The target is the PLAT domain of phospholipase C from Clostridium novyi.

Target sequence: NGLMVVIKTANEIAAGTDDYVYFGIERKDGTVQEWTLDNPGNDFEANQEDTYILKIKKPSIKFSDINRMWIRKANFTPVSDDWKVKGIKVIADGSVQYEKQINKWIHGNEKYYIN

Starting minibinder sequence: NLYSLRRTQRRAAKIFKRRAKKGMAPEAAIKFIEALTARKRLFRKMLYGGASEKKVKRLERLVKRLIRALKNSDDPKELARVFEDVKKEVEKLQ

All structures here, and the effects of every sequence change, are computed predictions rather than measurements.

The first candidate makes Asn1→Asp and Arg18→Lys in the binder. Asn1 has no lasting target contact, while Arg18 in helix 1 forms a salt bridge with target Asp38. Does the pair hurt or help binding?

Result: Neither, by prediction, so the starting design remains the current lead. Lys18 only grazes target Pro40 and Gly41, which suggests that the lost bridge is dispensable.

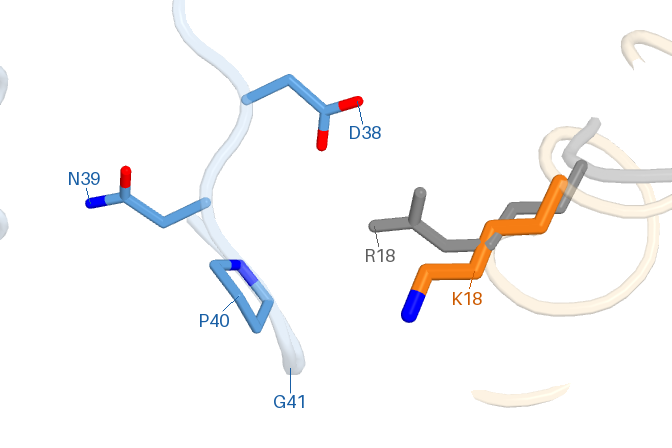
Arg18→Lys beside target Asp38, Asn39, Pro40 and Gly41, with the old side chain gray, the new one orange and target residues blue. Each close-up shows one of several predicted models, with close polar atoms joined by dashes; the text counts only contacts that most of the models share.

Binder Lys14, in helix 1, bridges target Asp38 and Asp43 and hydrogen-bonds to the backbone of Asn39 and Gly41. What is the effect of Lys14→Val?

Result: Unfavourable: predicted binding suffers greatly. The binder can no longer be placed reliably, probably because a short, uncharged valine cannot reach into this acidic loop or satisfy its oxygens.

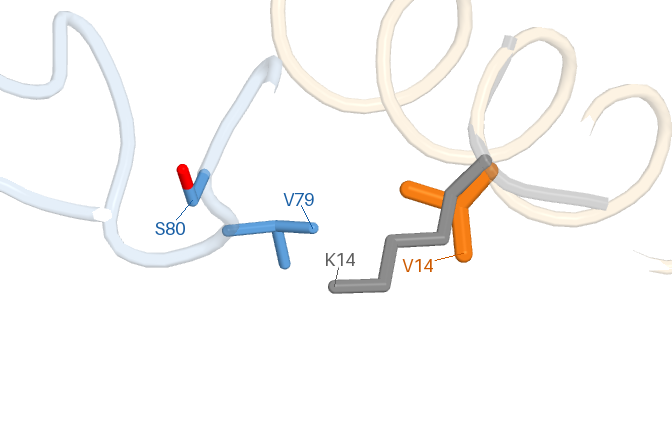
Lys14→Val with target Val79 and Ser80, the old binder laid onto the new pose.

Binder Arg68, in helix 3, has no stable target partner. After Arg68→Lys, does the binder attach better?

Result: No, it is expected to attach about as before. Lys68 also stays off the target and keeps the positive charge, which may be why little changes.

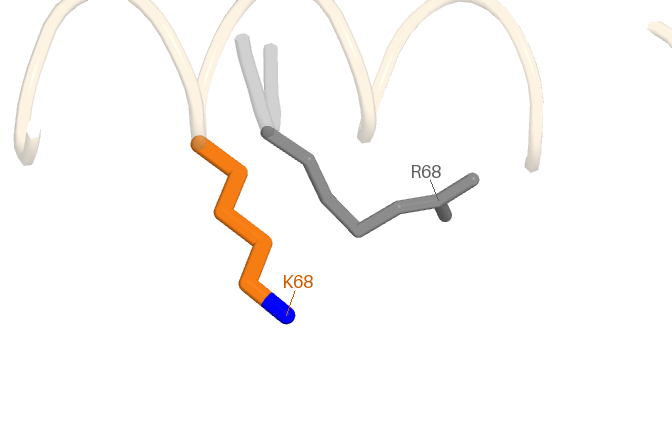
Arg68→Lys, with no target residue close enough to draw.

Binder Tyr3 in helix 1 rests against target Ile13, and binder Thr37 in helix 2 against target Val79. Do Tyr3→Leu and Thr37→Asn together hurt or help?

Result: They hurt predicted binding badly, leaving no dependable binding arrangement. Losing the aromatic ring or putting a more polar group beside a valine could each spoil hydrophobic packing, but their effects cannot be separated.

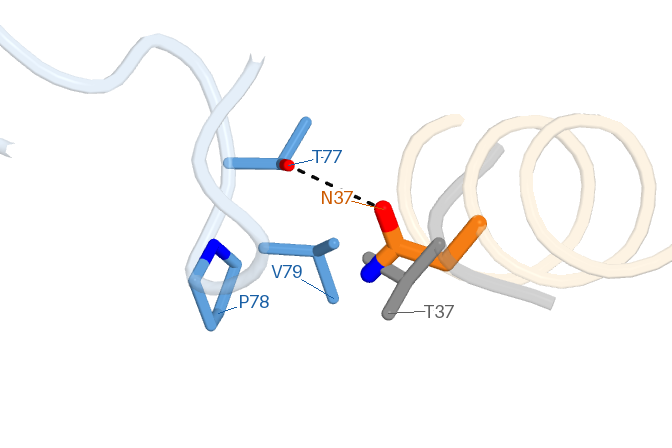
Thr37→Asn near target Thr77, Pro78 and Val79.

Binder Tyr3 touches target Ile13, and one helical turn along, binder Arg7 pairs with target Glu45. How do Tyr3→Lys and Arg7→Glu affect binding?

Result: Unfavourably: modelled binding suffers, and the binder's placement becomes uncertain. Glu7 may repel target Glu45, and Lys3 may cover target Ile13 less well than a ring does.

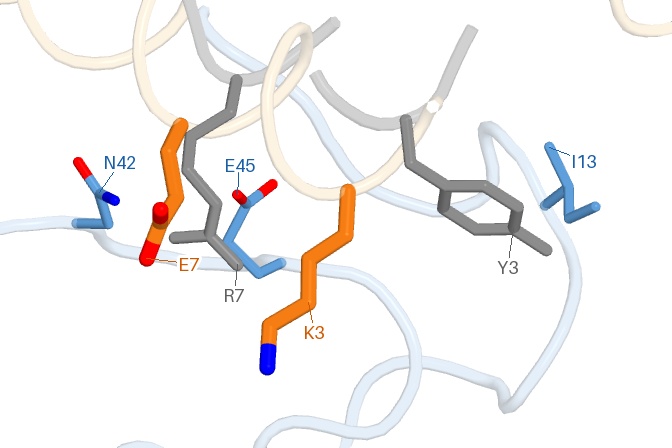
Arg7→Glu and Tyr3→Lys with target Ile13, Asn42 and Glu45.

Binder Arg6 in helix 1 bridges target Asp81 and hydrogen-bonds to the Gly16 backbone, while binder Arg44 in helix 2 has no regular target contact. After Arg6→Lys and Arg44→Tyr, does the binder attach better?

Result: Yes, it is predicted to attach better, and this candidate becomes the current lead. Lys6 keeps the bridge, and Tyr44 brushes the target loop from Val79 to Asp82. Binder Leu2 now meets target Ile13, and binder Tyr3 meets target Glu12 and Ala46. The broader coverage may outweigh the salt bridges lost by binder Arg7 and Arg10.

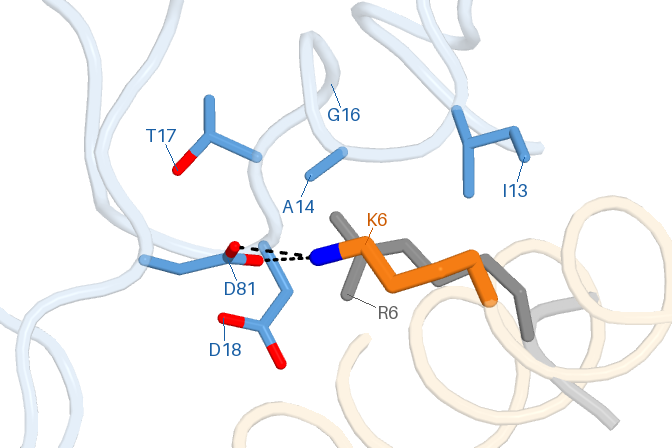
Arg6→Lys among target Ile13, Ala14, Gly16, Thr17, Asp18 and Asp81.

Binder Leu36 in helix 2 lies against target Phe76, whereas binder Val63 in helix 3 is off the interface. Do Leu36→Asp and Val63→Ile hurt or help?

Result: They hurt computed binding. Asp36 touches target Thr77 but sits close to the negative charge of target Asp18, so repulsion is a likely cause. Ile63 makes no target contact, though an indirect effect remains possible.

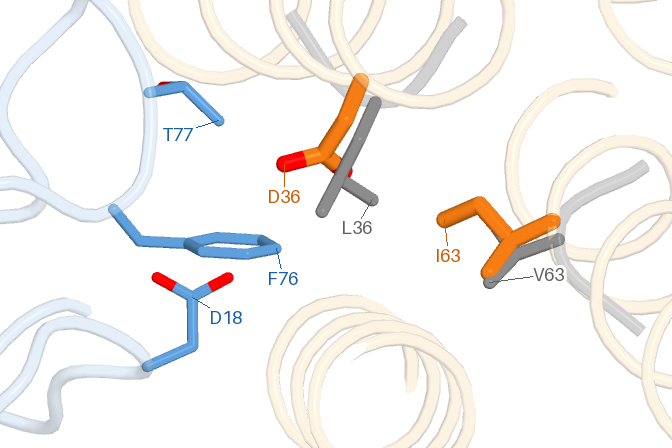
Leu36→Asp and Val63→Ile, with target Asp18, Phe76 and Thr77.

In the current lead, Lys6 bridges target Asp81, and binder Arg18 engages target Asp38 and the Asn39 backbone. What is the effect of Lys6→Arg with Arg18→Lys?

Result: Neutral: predicted binding is essentially unaltered. Arg6 keeps the bridge and regains its bond to the target Gly16 backbone, while Lys18 loses touch with the target. Either positive residue seems to serve at position 6. This hints that binder Tyr44 supplies the earlier gain, although that substitution is not tested alone.

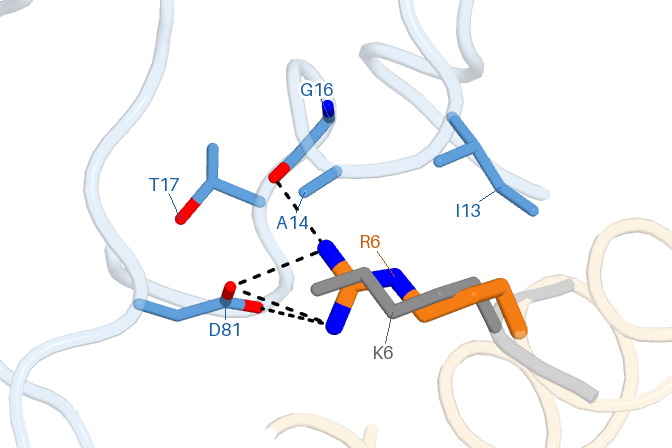
Lys6→Arg near target Ile13, Ala14, Gly16, Thr17 and Asp81.

Binder Arg10 in helix 1 lies along target Gly16 to Asp18 and bridges Glu45. Binder Lys40 in helix 2 bridges target Asp18 and hydrogen-bonds to Thr77 and the Val79 backbone. After Arg10→Ser and Lys40→Trp, does the binder attach better?

Result: No, it is predicted to attach less well. Ser10 hydrogen-bonds to target Asp18, Trp40 finds no lasting partner, and the binder shifts, with Leu2 and Tyr3 leaving target Ile13. Removing two long, positive side chains from an acidic surface plausibly explains the decline.

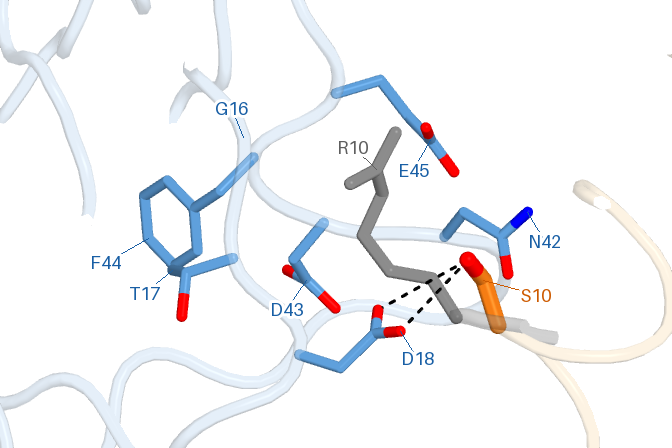
Arg10→Ser with target Gly16 to Asp18 and Asn42 to Glu45.

Binder Ala13 in helix 1 fits against target Asp18 and Phe76, and its neighbour Lys14 holds target Asp38 and Asp43. Do Ala13→His and Lys14→Asn hurt or help?

Result: They hurt modelled binding severely, and no convincing pose emerges. Given the earlier valine at position 14, losing the lysine could be enough, so whether histidine also crowds the target is unresolved.

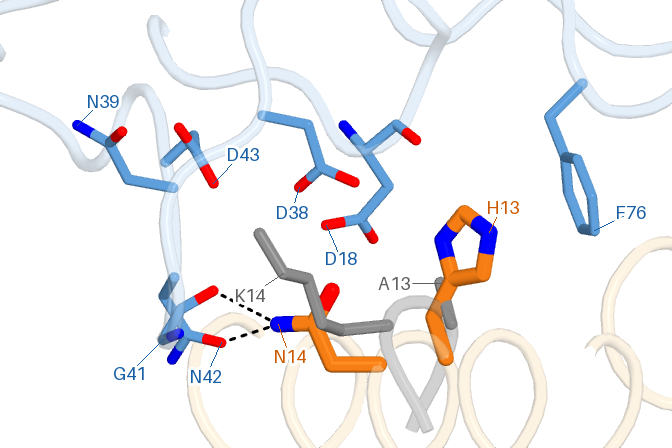
Lys14→Asn and Ala13→His with target residues including Asp18, Asp38, Asp43 and Phe76.

Binder Arg7 now touches target Glu45 and makes a backbone hydrogen bond with Asn42. Binder Lys17, also in helix 1, bonds to the target Asp18 backbone and leans on Tyr20 and Phe76. How do Arg7→Leu and Lys17→Tyr affect binding?

Result: Unfavourably: predicted binding falls sharply, and the pose is unreliable. Lysine's flexible stem and charged tip may suit the aromatic rings and backbone oxygen better than tyrosine does, but the loss of Arg7 may matter too.

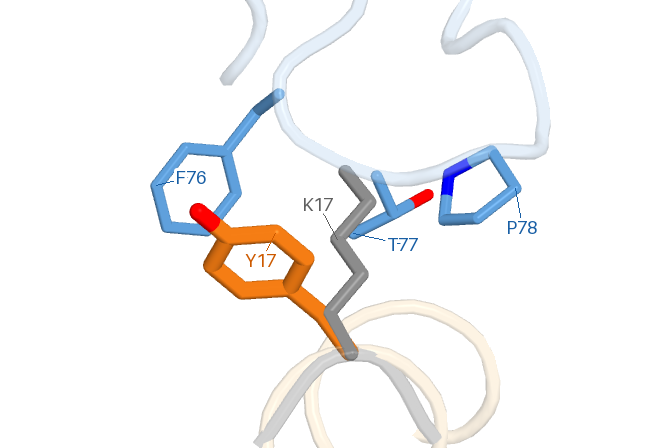
Lys17→Tyr with target Phe76, Thr77 and Pro78, the old binder laid onto the new pose.

Binder Arg39, in helix 2, makes no persistent contact with the target. After Arg39→Ala, does the binder attach better?

Result: Yes, it is expected to attach better, and Ala39 joins the current lead. The alanine has no target contact either, but binder Phe43 now settles against target Ala14, while binder Lys40 loses its bond to the target Val79 backbone. A smaller side chain might let helix 2 sit differently, though the contacts do not clearly explain the gain.

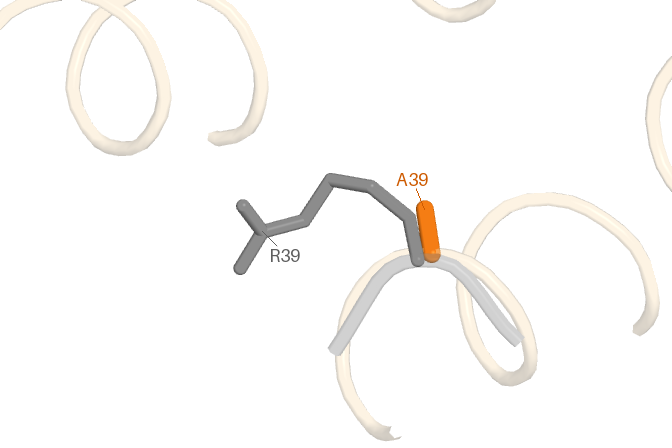
Arg39→Ala, with no target residue near enough to show.

Binder Glu84, in helix 4, does not engage the target. Does Glu84→Asp hurt or help?

Result: Neither, by prediction, and the current lead stands. Asp84 keeps the charge and stays off the interface, which fits the unchanged outcome, although binder Phe43 slips off target Ala14.

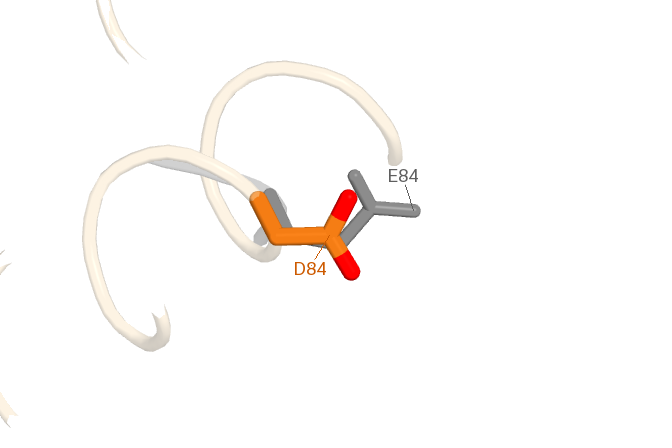
Glu84→Asp, with no target residue within drawing distance.

Binder Lys6 bridges target Asp81, and binder Arg18 now only skims target Asn39 and Pro40. What is the effect of Lys6→Tyr with Arg18→Asn?

Result: Unfavourable: computed binding suffers greatly. Tyr6 touches target Ala14 and hydrogen-bonds to Asp81 and the Gly16 backbone, while Asn18 has no target partner. Neutral hydrogen bonds may be a poor replacement for the salt bridge, although both substitutions remove a positive charge and may share the blame.

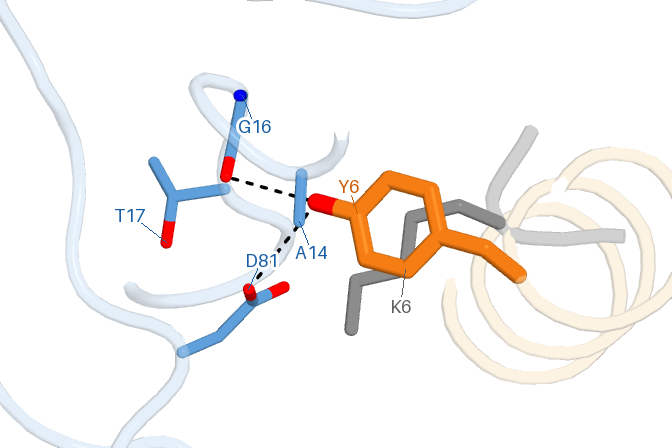
Lys6→Tyr beside target Ala14, Gly16, Thr17 and Asp81.

Neither Ala39 in binder helix 2 nor Glu84 in helix 4 holds on to the target. After Ala39→Val and Glu84→Asp, does the binder attach better?

Result: Yes, it is predicted to attach slightly better, and both substitutions enter the current lead. Neither new residue contacts the target, but binder Gln9 gains a hydrogen bond to target Asp18. Since Glu84→Asp alone is neutral, Val39 is the likelier contributor, presumably by an indirect route.

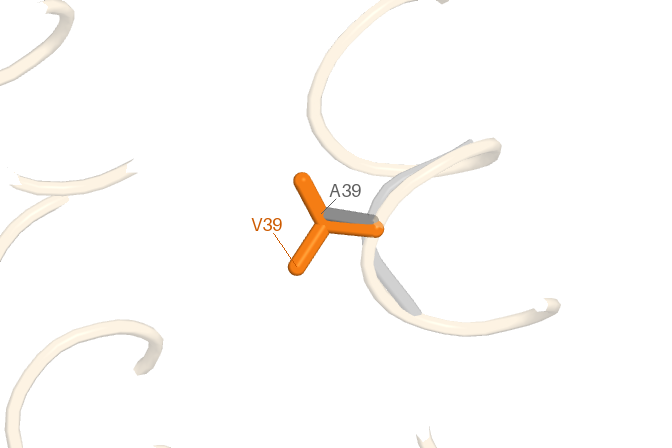
Ala39→Val, with no target residue close enough to appear.

Binder Leu36 still rests on target Phe76. Does Leu36→Ser hurt or help?

Result: Neither: modelled binding is much the same, and the current lead keeps leucine. Ser36 lightly brushes target Asp18, Phe76 and Thr77, while binder Phe32 comes against that phenylalanine, perhaps compensating. Tolerance of serine suggests that the earlier trouble with aspartate here lies more in its charge than in the loss of leucine.

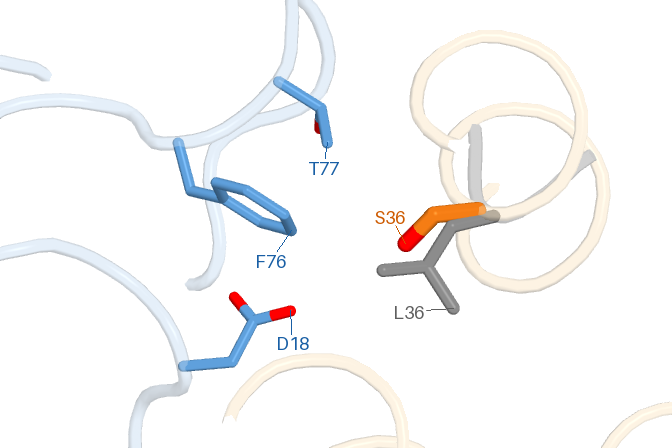
Leu36→Ser near target Asp18, Phe76 and Thr77.

In binder helix 1, Lys6 pairs with target Asp81, and Gln9 hydrogen-bonds to target Asp18. How do Lys6→Met and Gln9→Asn affect binding?

Result: Unfavourably: predicted binding weakens. Met6 rests on target Ala14 without a salt bridge, the shorter Asn9 scarcely reaches target Asp18, and binder Tyr3 leaves target Glu12 and Ile13. Weaker engagement of either aspartate could be responsible.

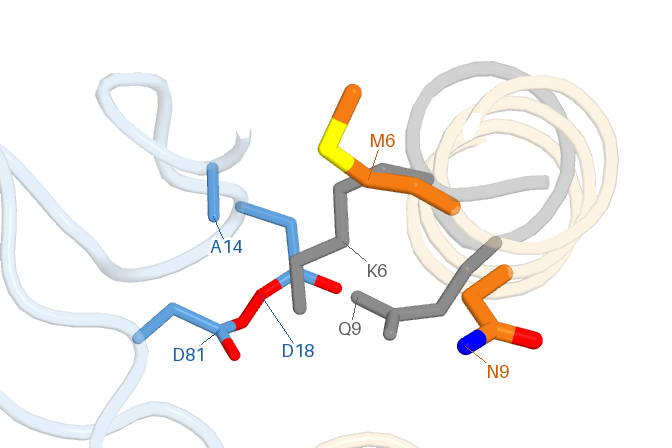
Lys6→Met and Gln9→Asn with target Ala14, Asp18 and Asp81.

The current lead again offers Lys6 to target Asp81 and Gln9 to target Asp18. After Lys6→Asn and Gln9→Tyr, does the binder attach better?

Result: No, it is expected to attach less well. Asn6 only grazes target Ala14, while Tyr9 lies against target Asp81 and hydrogen-bonds to it. A neutral partner again seems unable to replace a positive one there, though the change at position 9 may carry its own cost.

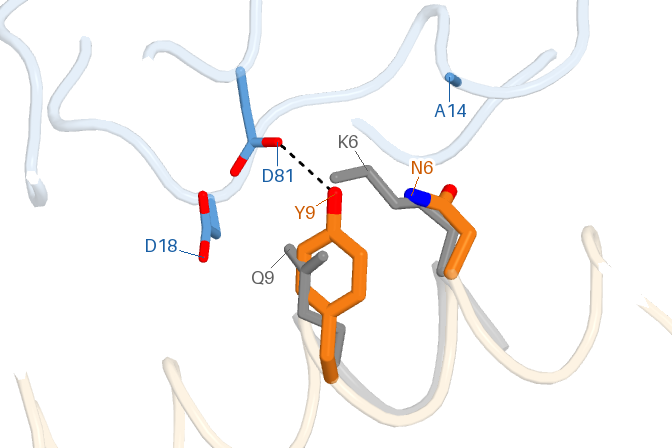
Gln9→Tyr and Lys6→Asn with target Ala14, Asp18 and Asp81.

Binder Glu60 in helix 3 and Lys87 in helix 4 both lack regular target contacts. Do Glu60→Met and Lys87→Leu hurt or help?

Result: Neither, by prediction, so they are not kept. Both new side chains stay off the target. Binder Lys40 gains a bridge to target Asp19 while binder Tyr3 loses target Glu12 and Ile13, changes that may offset each other.

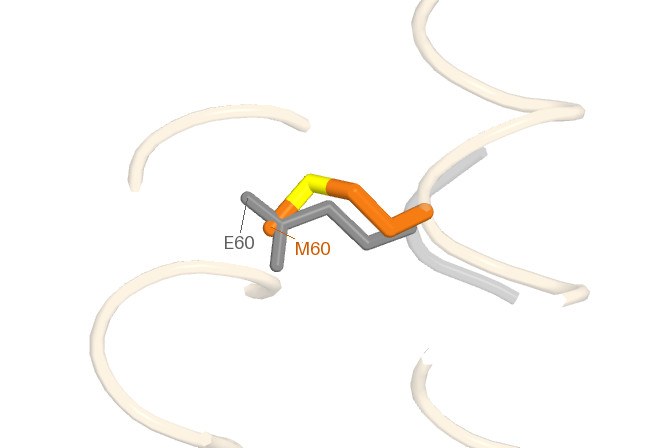
Glu60→Met, with no target residue near enough to draw.

The best design overall carries Arg6→Lys, Arg39→Val, Arg44→Tyr and Glu84→Asp. It is predicted to bind far better than the starting design, and its interface is modelled with confidence.

Final sequence: NLYSLKRTQRRAAKIFKRRAKKGMAPEAAIKFIEALTAVKRLFYKMLYGGASEKKVKRLERLVKRLIRALKNSDDPKELARVFDDVKKEVEKLQ

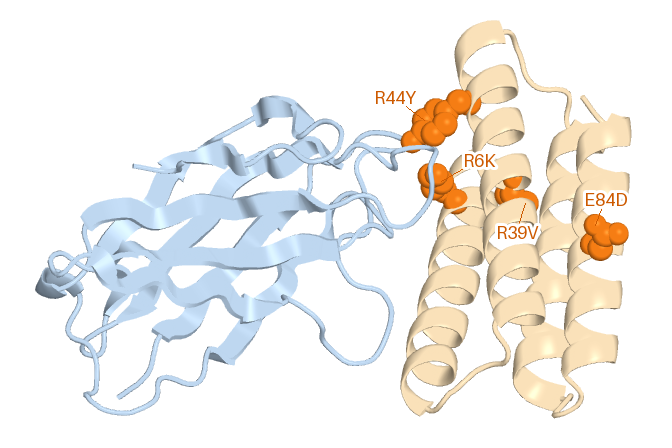
The whole final complex, with the target pale blue, the binder pale orange and side chains that differ from the start as orange spheres.

The predictions favour a binder that presents long, positive side chains to this target's acidic loops. The clearest case is binder Lys14, which engages target Asp38, Asp43 and the nearby backbone. Binder position 6 fares best with lysine or arginine facing target Asp81. Binder Arg7 and Arg10 near target Glu45, and binder Lys17 and Lys40 near target Asp18, also appear worth keeping, although the evidence for all but Lys14 comes from paired substitutions.

Around these charges, the favoured design covers the target's hydrophobic patches. Binder Leu2 and Tyr3 lie on target Ile13, binder Phe43 on target Ala14, and binder Ala13, Phe16, Ile33 and Leu36 around target Phe76. Binder Tyr44 both rests on target Val79 and hydrogen-bonds to target Asp81. At binder position 39, a small nonpolar residue is preferred to arginine despite making no direct contact.

The predictions tolerate lysine at binder position 18, serine at 36 and several changes in helices 3 and 4. They argue against removing the central positive charges, against giving up Tyr3 (though it is only replaced alongside other changes), and against acidic residues at binder positions 7 and 36, where they would face the target's own negative charges.